# Mutating a minibinder against a cupin type-2 domain-containing protein

The target is a cupin type-2 domain-containing protein from Chromatiaceae.

Target sequence: MQIEHWHSDHDGPLSELALRHKLERRGYKVSRYVYSPGMFFPAHDHADDKIDAILSGCFRITMQGQEAVLEAGDFVVVPKHVMHTAEVVGDEPVVCFDAVRAS

Starting binder sequence: GSPIDVRYNVKNEIQLRRAINASKEVIRYINSLGKFEVVVVNVFFEAGPIYFLAAFVKDKEGKMKMITFDARVDGDDPSADVEIEIKKLQDVPV

Backbone model:
């Protein structure tokens, strides 16, 4: 599972605008979502490469028999056709950016 | 197993039955559209008589979609009125 972390030394302070711009500069179409505690996404895949990027909250991702809990500033690469699940953990909402490769 | 998934901390059996009533109406409504197969309905939040649901369905091409609903539930018996509102139909955004 490929996970990237925000690095303020190179990326500047973490913010909604900065996170969106980093993804857009990499060629992604970015949409913002807020997920409440208790939200669960069952196993599924997509036809396009994606990144899920976390602005706040704790988001558990499972993929290829591995599990990670993502936090603010974390990016997970979701390759096309790879089955994965997602779940909001803890009592805080997840603010998440859905970044889909622009064709 | 049951396609109904209640993940928030349900305080008692009455609240659980109301969440199930909401989920059953959502499933019935989706089936009435005739174009999806219900995979799971996740009840993830409640506020008074209102239940918040995400239904995960497969379309005729086998593509997973997410449909979000609000549901007002007037009781916990199987015949209770349930009024649903479709909020959004979209590709799974995660």
């Amino acid at each position: 599972m490929q996970i990237e972390h925000w690095h303020s030394d190179h990326d500047g302070p973490l913010s909604e605008l900065a996170l969106r711009h980093k993804l857009e500069r990499r060629g992604y179409k970015v949409s913002r979502y807020v997920y409440s505690p208790g939200m669960f996404f069952p196993a599924h895949d997509h036809a396009d490469d994606k990144i899920d990027a976390i602005l706040s909250g704790c988001f558990r991702i499972t993929m290829q028999g591995q599990e990670a809990v993502l936090e603010a500033g974390d990016f997970v690469v979701v390759p096309k056709h790879v089955m994965h699940t997602a779940e909001v953990v803890g009592d805080e909402p997840v603010v998440c950016f859905d970044a889909v490769r622009a064709s | 197993g049951s396609p109904i998934d209640v993940r928030y901390n349900v305080k008692n059996e009455i609240q659980l039955r109301r969440a199930i009533n909401a989920s059953k109406e959502v499933i019935r409504y989706i089936n009435s559209l005739g174009k999806f197969e219900v995979v799971v309905v996740n009840v993830f939040f409640e506020a008074g008589p209102i239940y918040f649901l995400a239904a995960f369905v497969k379309d005729k091409e086998g593509k997973m979609k997410m449909i979000t609903f609000d549901a007002r539930v007037d009781g916990d018996d199987p015949s209770a009125d349930v009024e649903i509102e479709i909020k959004k139909l979209q590709d799974v955004p995660v």

All structures and binding effects described here are computed predictions, not laboratory measurements.

## Trial 1: p.Val92Leu

In the prediction, p.Val92Leu appears to impair binding to the target. Leucine touches target His44 from the binder's terminal loop just as valine does, but binder Ala54 loses target Met39. The longer side chain may nudge the binder out of place. The starting sequence remains the working design.

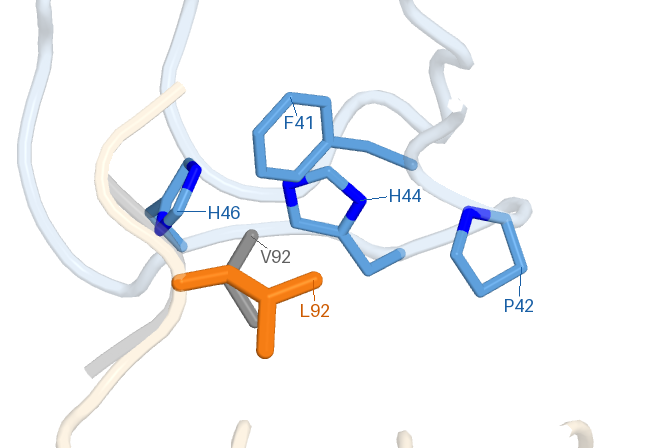
The p.Val92Leu site, with the old side chain in gray, the new one in orange, and target Phe41, Pro42, His44 and His46 in blue. Here and below, any dashes link polar atoms that lie close in one sampled model; the text follows the consensus of the predictions, so the two can differ.

## Trial 2: p.Pro93Leu

Predicted binding after p.Pro93Leu improves. In the same loop, proline rests against target Tyr33, Tyr35 and Phe41. Leucine keeps only Tyr33 of these but adds a backbone hydrogen bond to target Lys50, perhaps because the backbone is freed from proline's ring. Elsewhere, binder Asn9 gains a hydrogen bond to the target Pro37 backbone, while binder Gln90 loses one to target Tyr33. This variant becomes the working design.

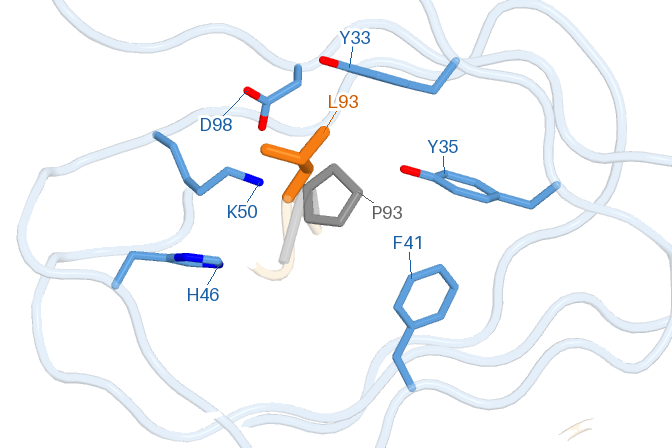
The p.Pro93Leu site with target Tyr33, Tyr35, Phe41 and Lys50.

## Trial 3: p.Met64Leu/p.Val94Tyr

The modelled interaction of p.Met64Leu/p.Val94Tyr loses much of the working design's strength. Binder Met64, on strand 4, lies against target Pro42 and His44. The binder's C-terminal Val94 nestles among target Tyr35, Phe41 and Phe59, its backbone hydrogen-bonding to target His44, His46 and His84. The variant cannot be placed reliably. Tyrosine may be too bulky here, but the two effects cannot be separated, and both mutations are dropped.

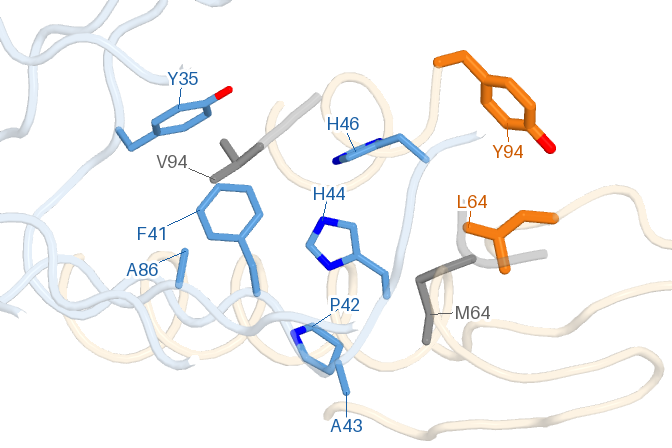
The p.Met64Leu/p.Val94Tyr variant laid onto the working design's pose, with target Tyr35, Phe41, Pro42 and His44.

## Trial 4: p.Phe44Trp/p.Phe56Trp

The pair p.Phe44Trp/p.Phe56Trp is predicted to impair binding severely. On binder strand 2, Trp44 keeps target Ser36 and Met39, loses Gly38 and hydrogen-bonds to the Pro37 backbone. On strand 3, Trp56 keeps target Phe41 and Pro42 but trades Met39 for a hydrogen bond to the Phe40 backbone. The larger rings may fit too poorly for these bonds to compensate. Neither is kept.

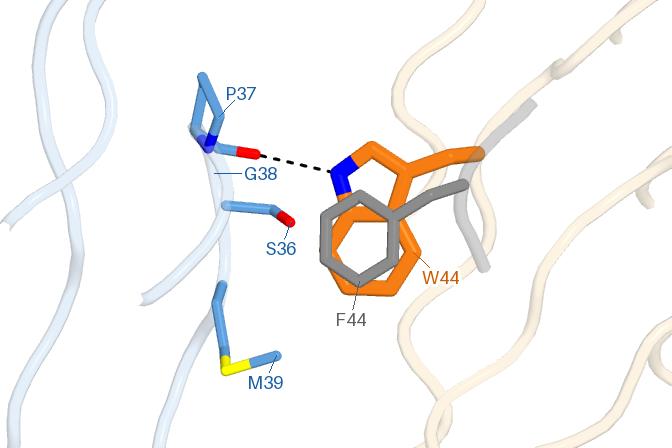
The p.Phe44Trp site with target Ser36, Pro37, Gly38 and Met39.

## Trial 5: p.Phe44Tyr/p.Phe56Leu

Computed binding after p.Phe44Tyr/p.Phe56Leu deteriorates sharply. Binder Tyr44 leaves target Gly38 and Met39, touching Ser36 and Pro37, while binder Leu56 gives up target Met39 and Phe41 and retains only Pro42. Thinner coverage of this hydrophobic patch is a plausible cause, even though binder Phe52 now reaches target Met39. The pair is discarded.

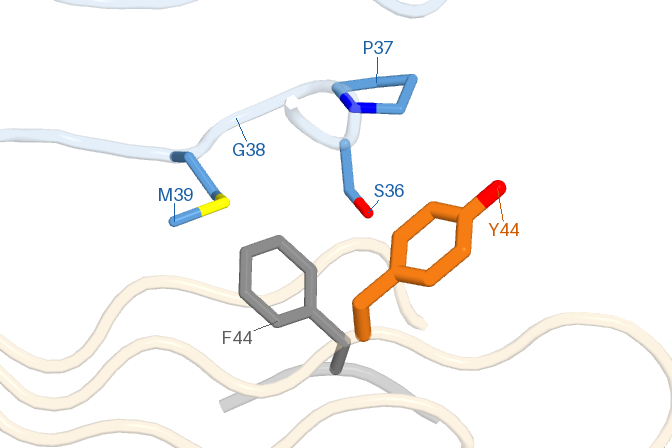
The p.Phe44Tyr site in the double mutant, with target Ser36, Pro37, Gly38 and Met39.

## Trial 6: p.Phe44Met

The p.Phe44Met variant roughly keeps the predicted strength of the working design. Methionine holds on to target Ser36 but not Gly38 or Met39. The contacts do not explain this tolerance, although a long nonpolar chain may be a fair substitute for the ring. Binder Phe44 stays.

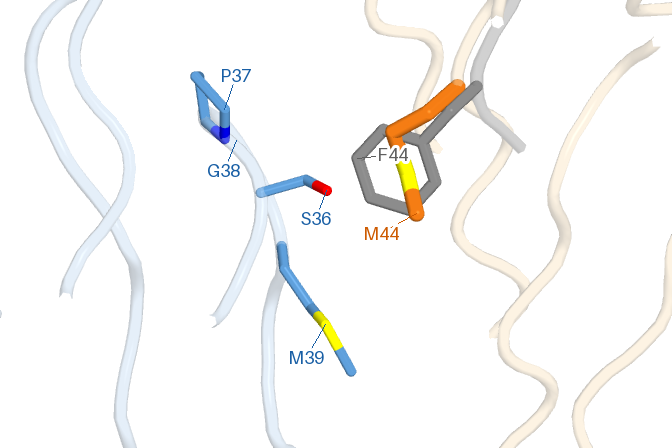
The p.Phe44Met site with target Ser36, Pro37, Gly38 and Met39.

## Trial 7: p.Gly48Pro/p.Leu93Ile

In the model, p.Gly48Pro/p.Leu93Ile appears to improve binding. Binder loop position 48 has no lasting target contact as either residue, though proline could stiffen the loop. Ile93 preserves leucine's contact with target Tyr33 and its backbone bond to Lys50, and also reaches Asp98. Binder Asn9 exchanges its bond to target Pro37 for contact with Gly38. Either mutation could be responsible, and both enter the working design.

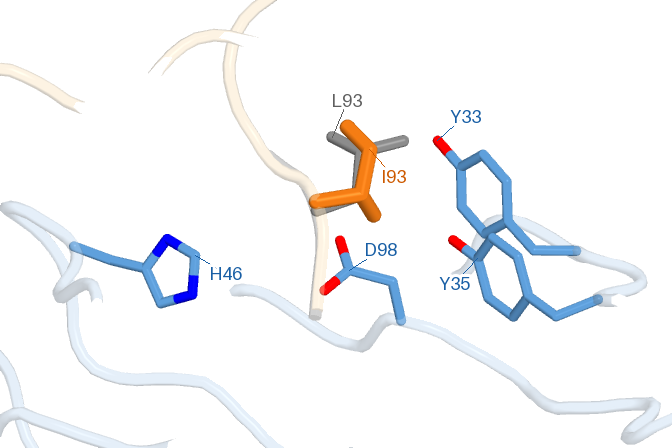
The p.Leu93Ile site with target Tyr33, Tyr35, His46 and Asp98.

## Trial 8: p.Arg7Phe/p.Val40Ala

Predicted binding after p.Arg7Phe/p.Val40Ala falls steeply. On binder strand 1, phenylalanine still touches target Phe40 but cannot reproduce arginine's salt bridge with target Glu87. On strand 2, the smaller Ala40 keeps target Pro42 and loses Phe40. Both losses may contribute, and the working design is unchanged.

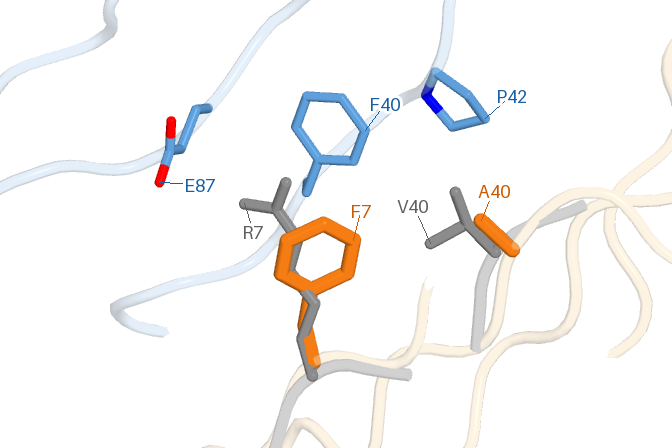
The p.Arg7Phe/p.Val40Ala sites with target Phe40, Pro42 and Glu87.

## Trial 9: p.Arg7Ala

The modelled interaction of p.Arg7Ala is far weaker than that of the working design. Both the salt bridge to target Glu87 and the contact with target Phe40 disappear. The binder shifts, bringing Ala7 against target Gly38 and Met39 with a backbone hydrogen bond to Ser36. This suggests that arginine's charge and reach help hold the binder in register, so it stays.

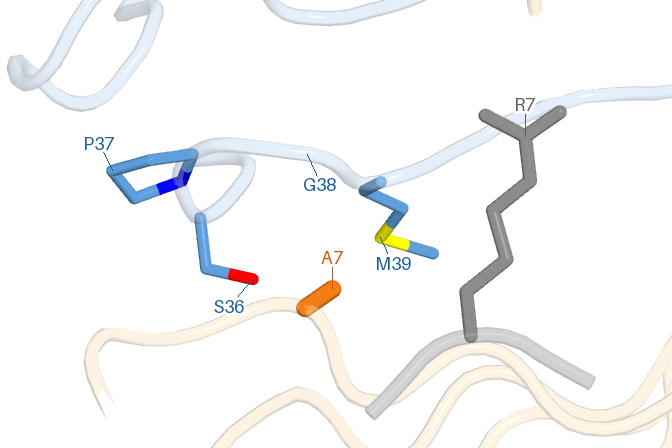
The p.Arg7Ala site, with the earlier binder laid onto the new pose, beside target Ser36, Pro37, Gly38 and Met39.

## Trial 10: p.Val92Lys

The mutation p.Val92Lys is expected to impair binding greatly. In the working design, binder Val92 touches target Phe41 and His44, and its backbone hydrogen-bonds to His46. Lysine makes no lasting contact, and binder Ile93 loses its bond to target Lys50. Together with the leucine result, this suggests a site suited to a compact nonpolar residue. Valine is retained.

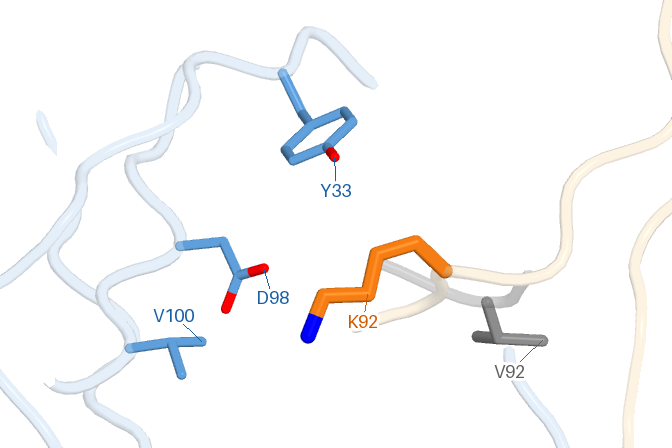
The p.Val92Lys site, with the earlier binder laid onto the new pose, beside target Tyr33, Asp98 and Val100.

## Trial 11: p.Val94Gln

Computed binding after p.Val94Gln deteriorates greatly. Valine sits among the aromatic rings of target Tyr35, Phe41 and Phe59, whereas glutamine leaves the binder without a dependable placement. A longer, polar side chain probably suits this pocket poorly and may disturb the backbone bonds to the target histidines. Valine stays.

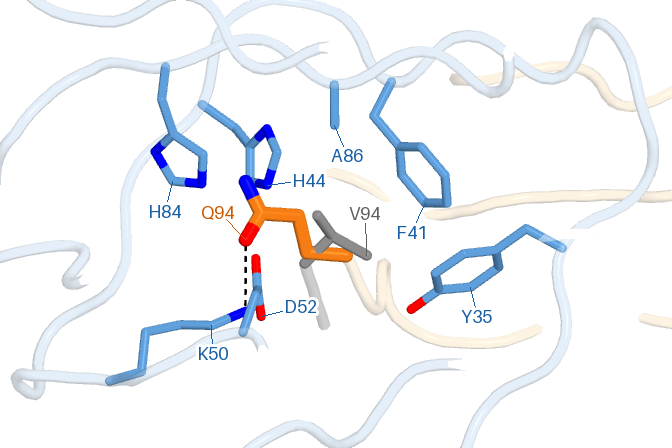
The p.Val94Gln site with target Tyr35, Phe41, His44 and His84.

## Trial 12: p.Phe44Val

The p.Phe44Val variant loses predicted strength against the working design. Binder Phe44 touches target Ser36 and Met39, but valine reaches only Ser36. Binder Ala54 also loses target Met39, despite a new salt bridge elsewhere between binder Lys63 and target Asp45. Since methionine is tolerated with only the Ser36 contact, valine's short, branched shape may be the problem. It is not adopted.

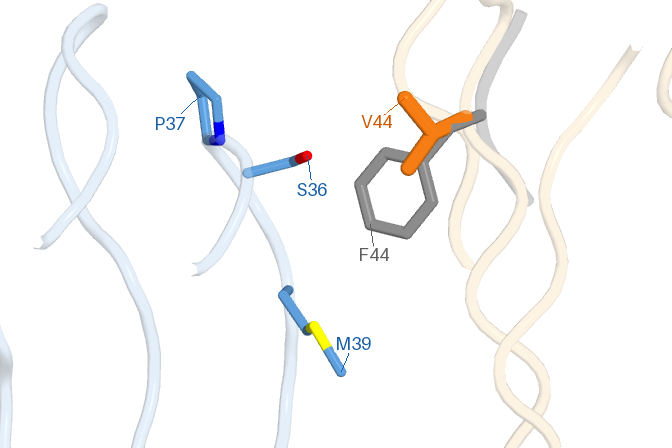
The p.Phe44Val site with target Ser36, Pro37 and Met39.

## Trial 13: p.Phe44Tyr

On its own, p.Phe44Tyr appears to impair modelled binding. Tyrosine keeps phenylalanine's contacts with target Ser36 and Met39 and adds a hydrogen bond to the Met39 backbone. Binder Asn9 moves from target Gly38 to a bond with Pro37, and binder Ala54 loses target Met39. Accommodating the hydroxyl may cost more than its bond returns, and phenylalanine remains.

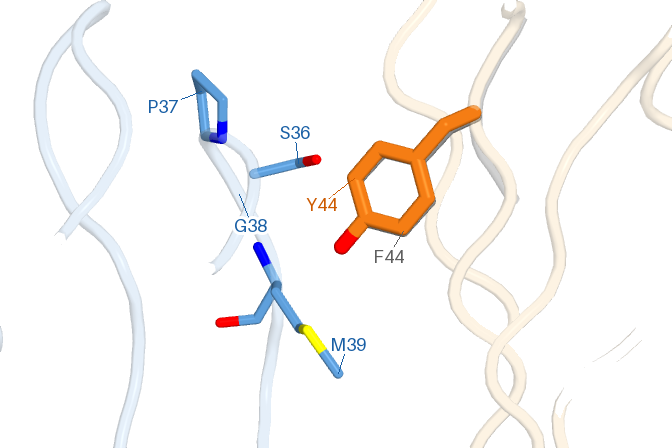
The p.Phe44Tyr site with target Ser36, Pro37, Gly38 and Met39.

## Trial 14: p.Val40Ile/p.Phe44Asn

Predicted binding after p.Val40Ile/p.Phe44Asn drops sharply. Binder Ile40 touches target Phe40 and Pro42, as valine does. Binder Asn44 keeps target Ser36 but exchanges Met39 for a hydrogen bond to the Pro37 backbone. A small polar residue at 44 may be the liability, though isoleucine's effect is not isolated. Both are dropped.

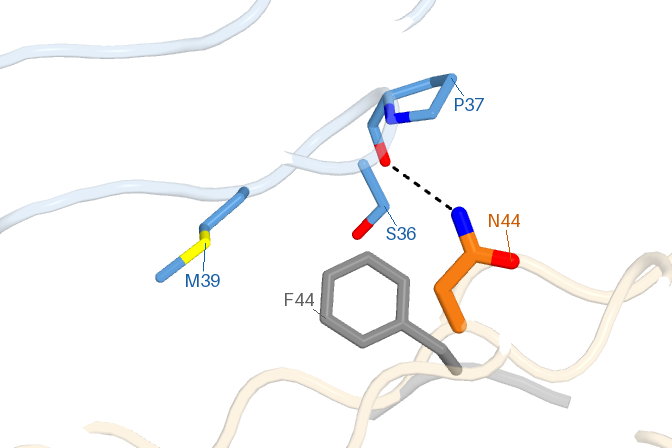
The p.Phe44Asn site with target Ser36, Pro37 and Met39.

## Trial 15: p.Asn42Gln

The computed interaction of p.Asn42Gln is weaker than that of the working design. On binder strand 2, Asn42 touches target Met39 and hydrogen-bonds to the target Phe40 backbone. Glutamine keeps the bond but leans on Phe40 instead of Met39, and binder Arg7 loses its salt bridge to target Glu87. The extra length seems to unsettle its neighbors, so asparagine stays.

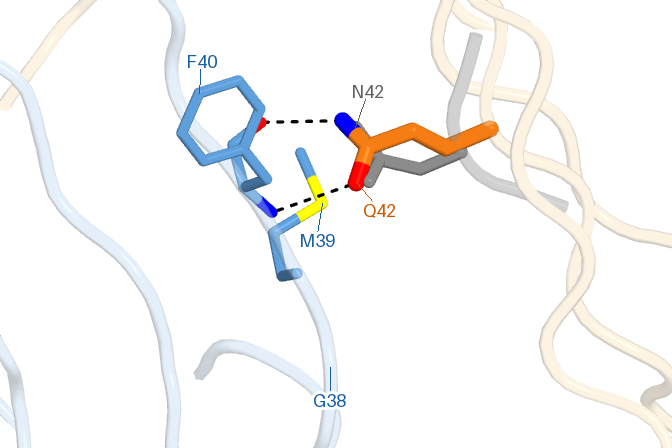
The p.Asn42Gln site with target Gly38, Met39 and Phe40.

## Trial 16: p.Asn42Met

The mutation p.Asn42Met is predicted to impair binding severely. Methionine touches target Met39 and Phe40 but lacks asparagine's hydrogen bond, and binder Phe44 loses target Ser36. The penalty is larger than with glutamine, suggesting that the amide matters as well as the length. The mutation is discarded.

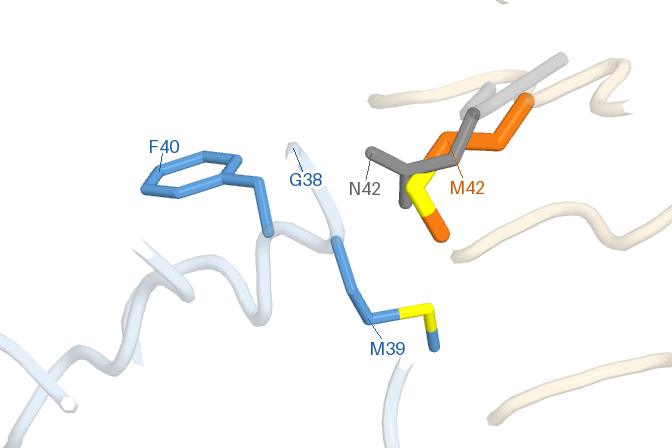
The p.Asn42Met site with target Gly38, Met39 and Phe40.

## The final design

The best design comes from trial 7 and differs from the start by p.Gly48Pro/p.Pro93Ile. It is predicted to bind far better than the starting binder, with a confidently modelled interface.

Final binder sequence: GSPIDVRYNVKNEIQLRRAINASKEVIRYINSLGKFEVVVVNVFFEAPPIYFLAAFVKDKEGKMKMITFDARVDGDDPSADVEIEIKKLQDVIV

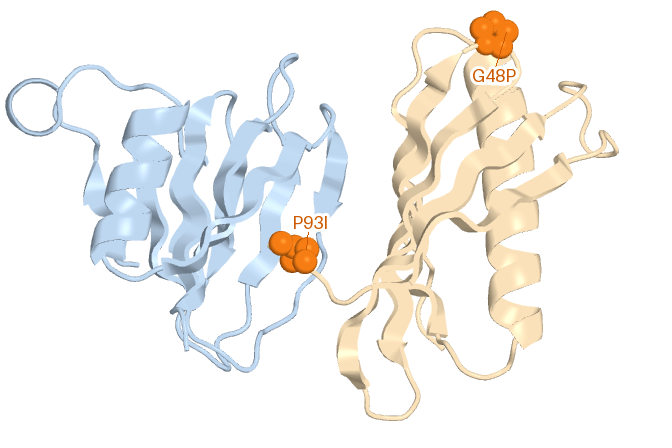
The final complex, with the target in pale blue, the binder in pale orange and the side chains that differ from the start as orange spheres.

## What this target wants from a binder

The predictions favor a hydrophobic binder tail whose backbone hydrogen-bonds to target His44, His46, Lys50 and His84. Compact valines suit binder positions 92 and 94, the latter among target Tyr35, Phe41 and Phe59. Position 93 does better with leucine than with proline, and the best design pairs isoleucine there with Pro48.

On the binder's strands, the predictions favor Arg7 opposite target Glu87 and the short amide of Asn42 at the target Phe40 backbone. Binder position 44 prefers a sizeable nonpolar side chain, either phenylalanine or methionine. Binder Val40, Phe56 and Met64 cover the target stretch from Met39 to His44, although each is changed only alongside another mutation.

The predictions argue against longer or polar side chains at binder positions 92 and 94, removing Arg7, lengthening Asn42, and valine or tyrosine at 44. An added hydrogen bond is no guarantee of a predicted gain when the surrounding packing suffers.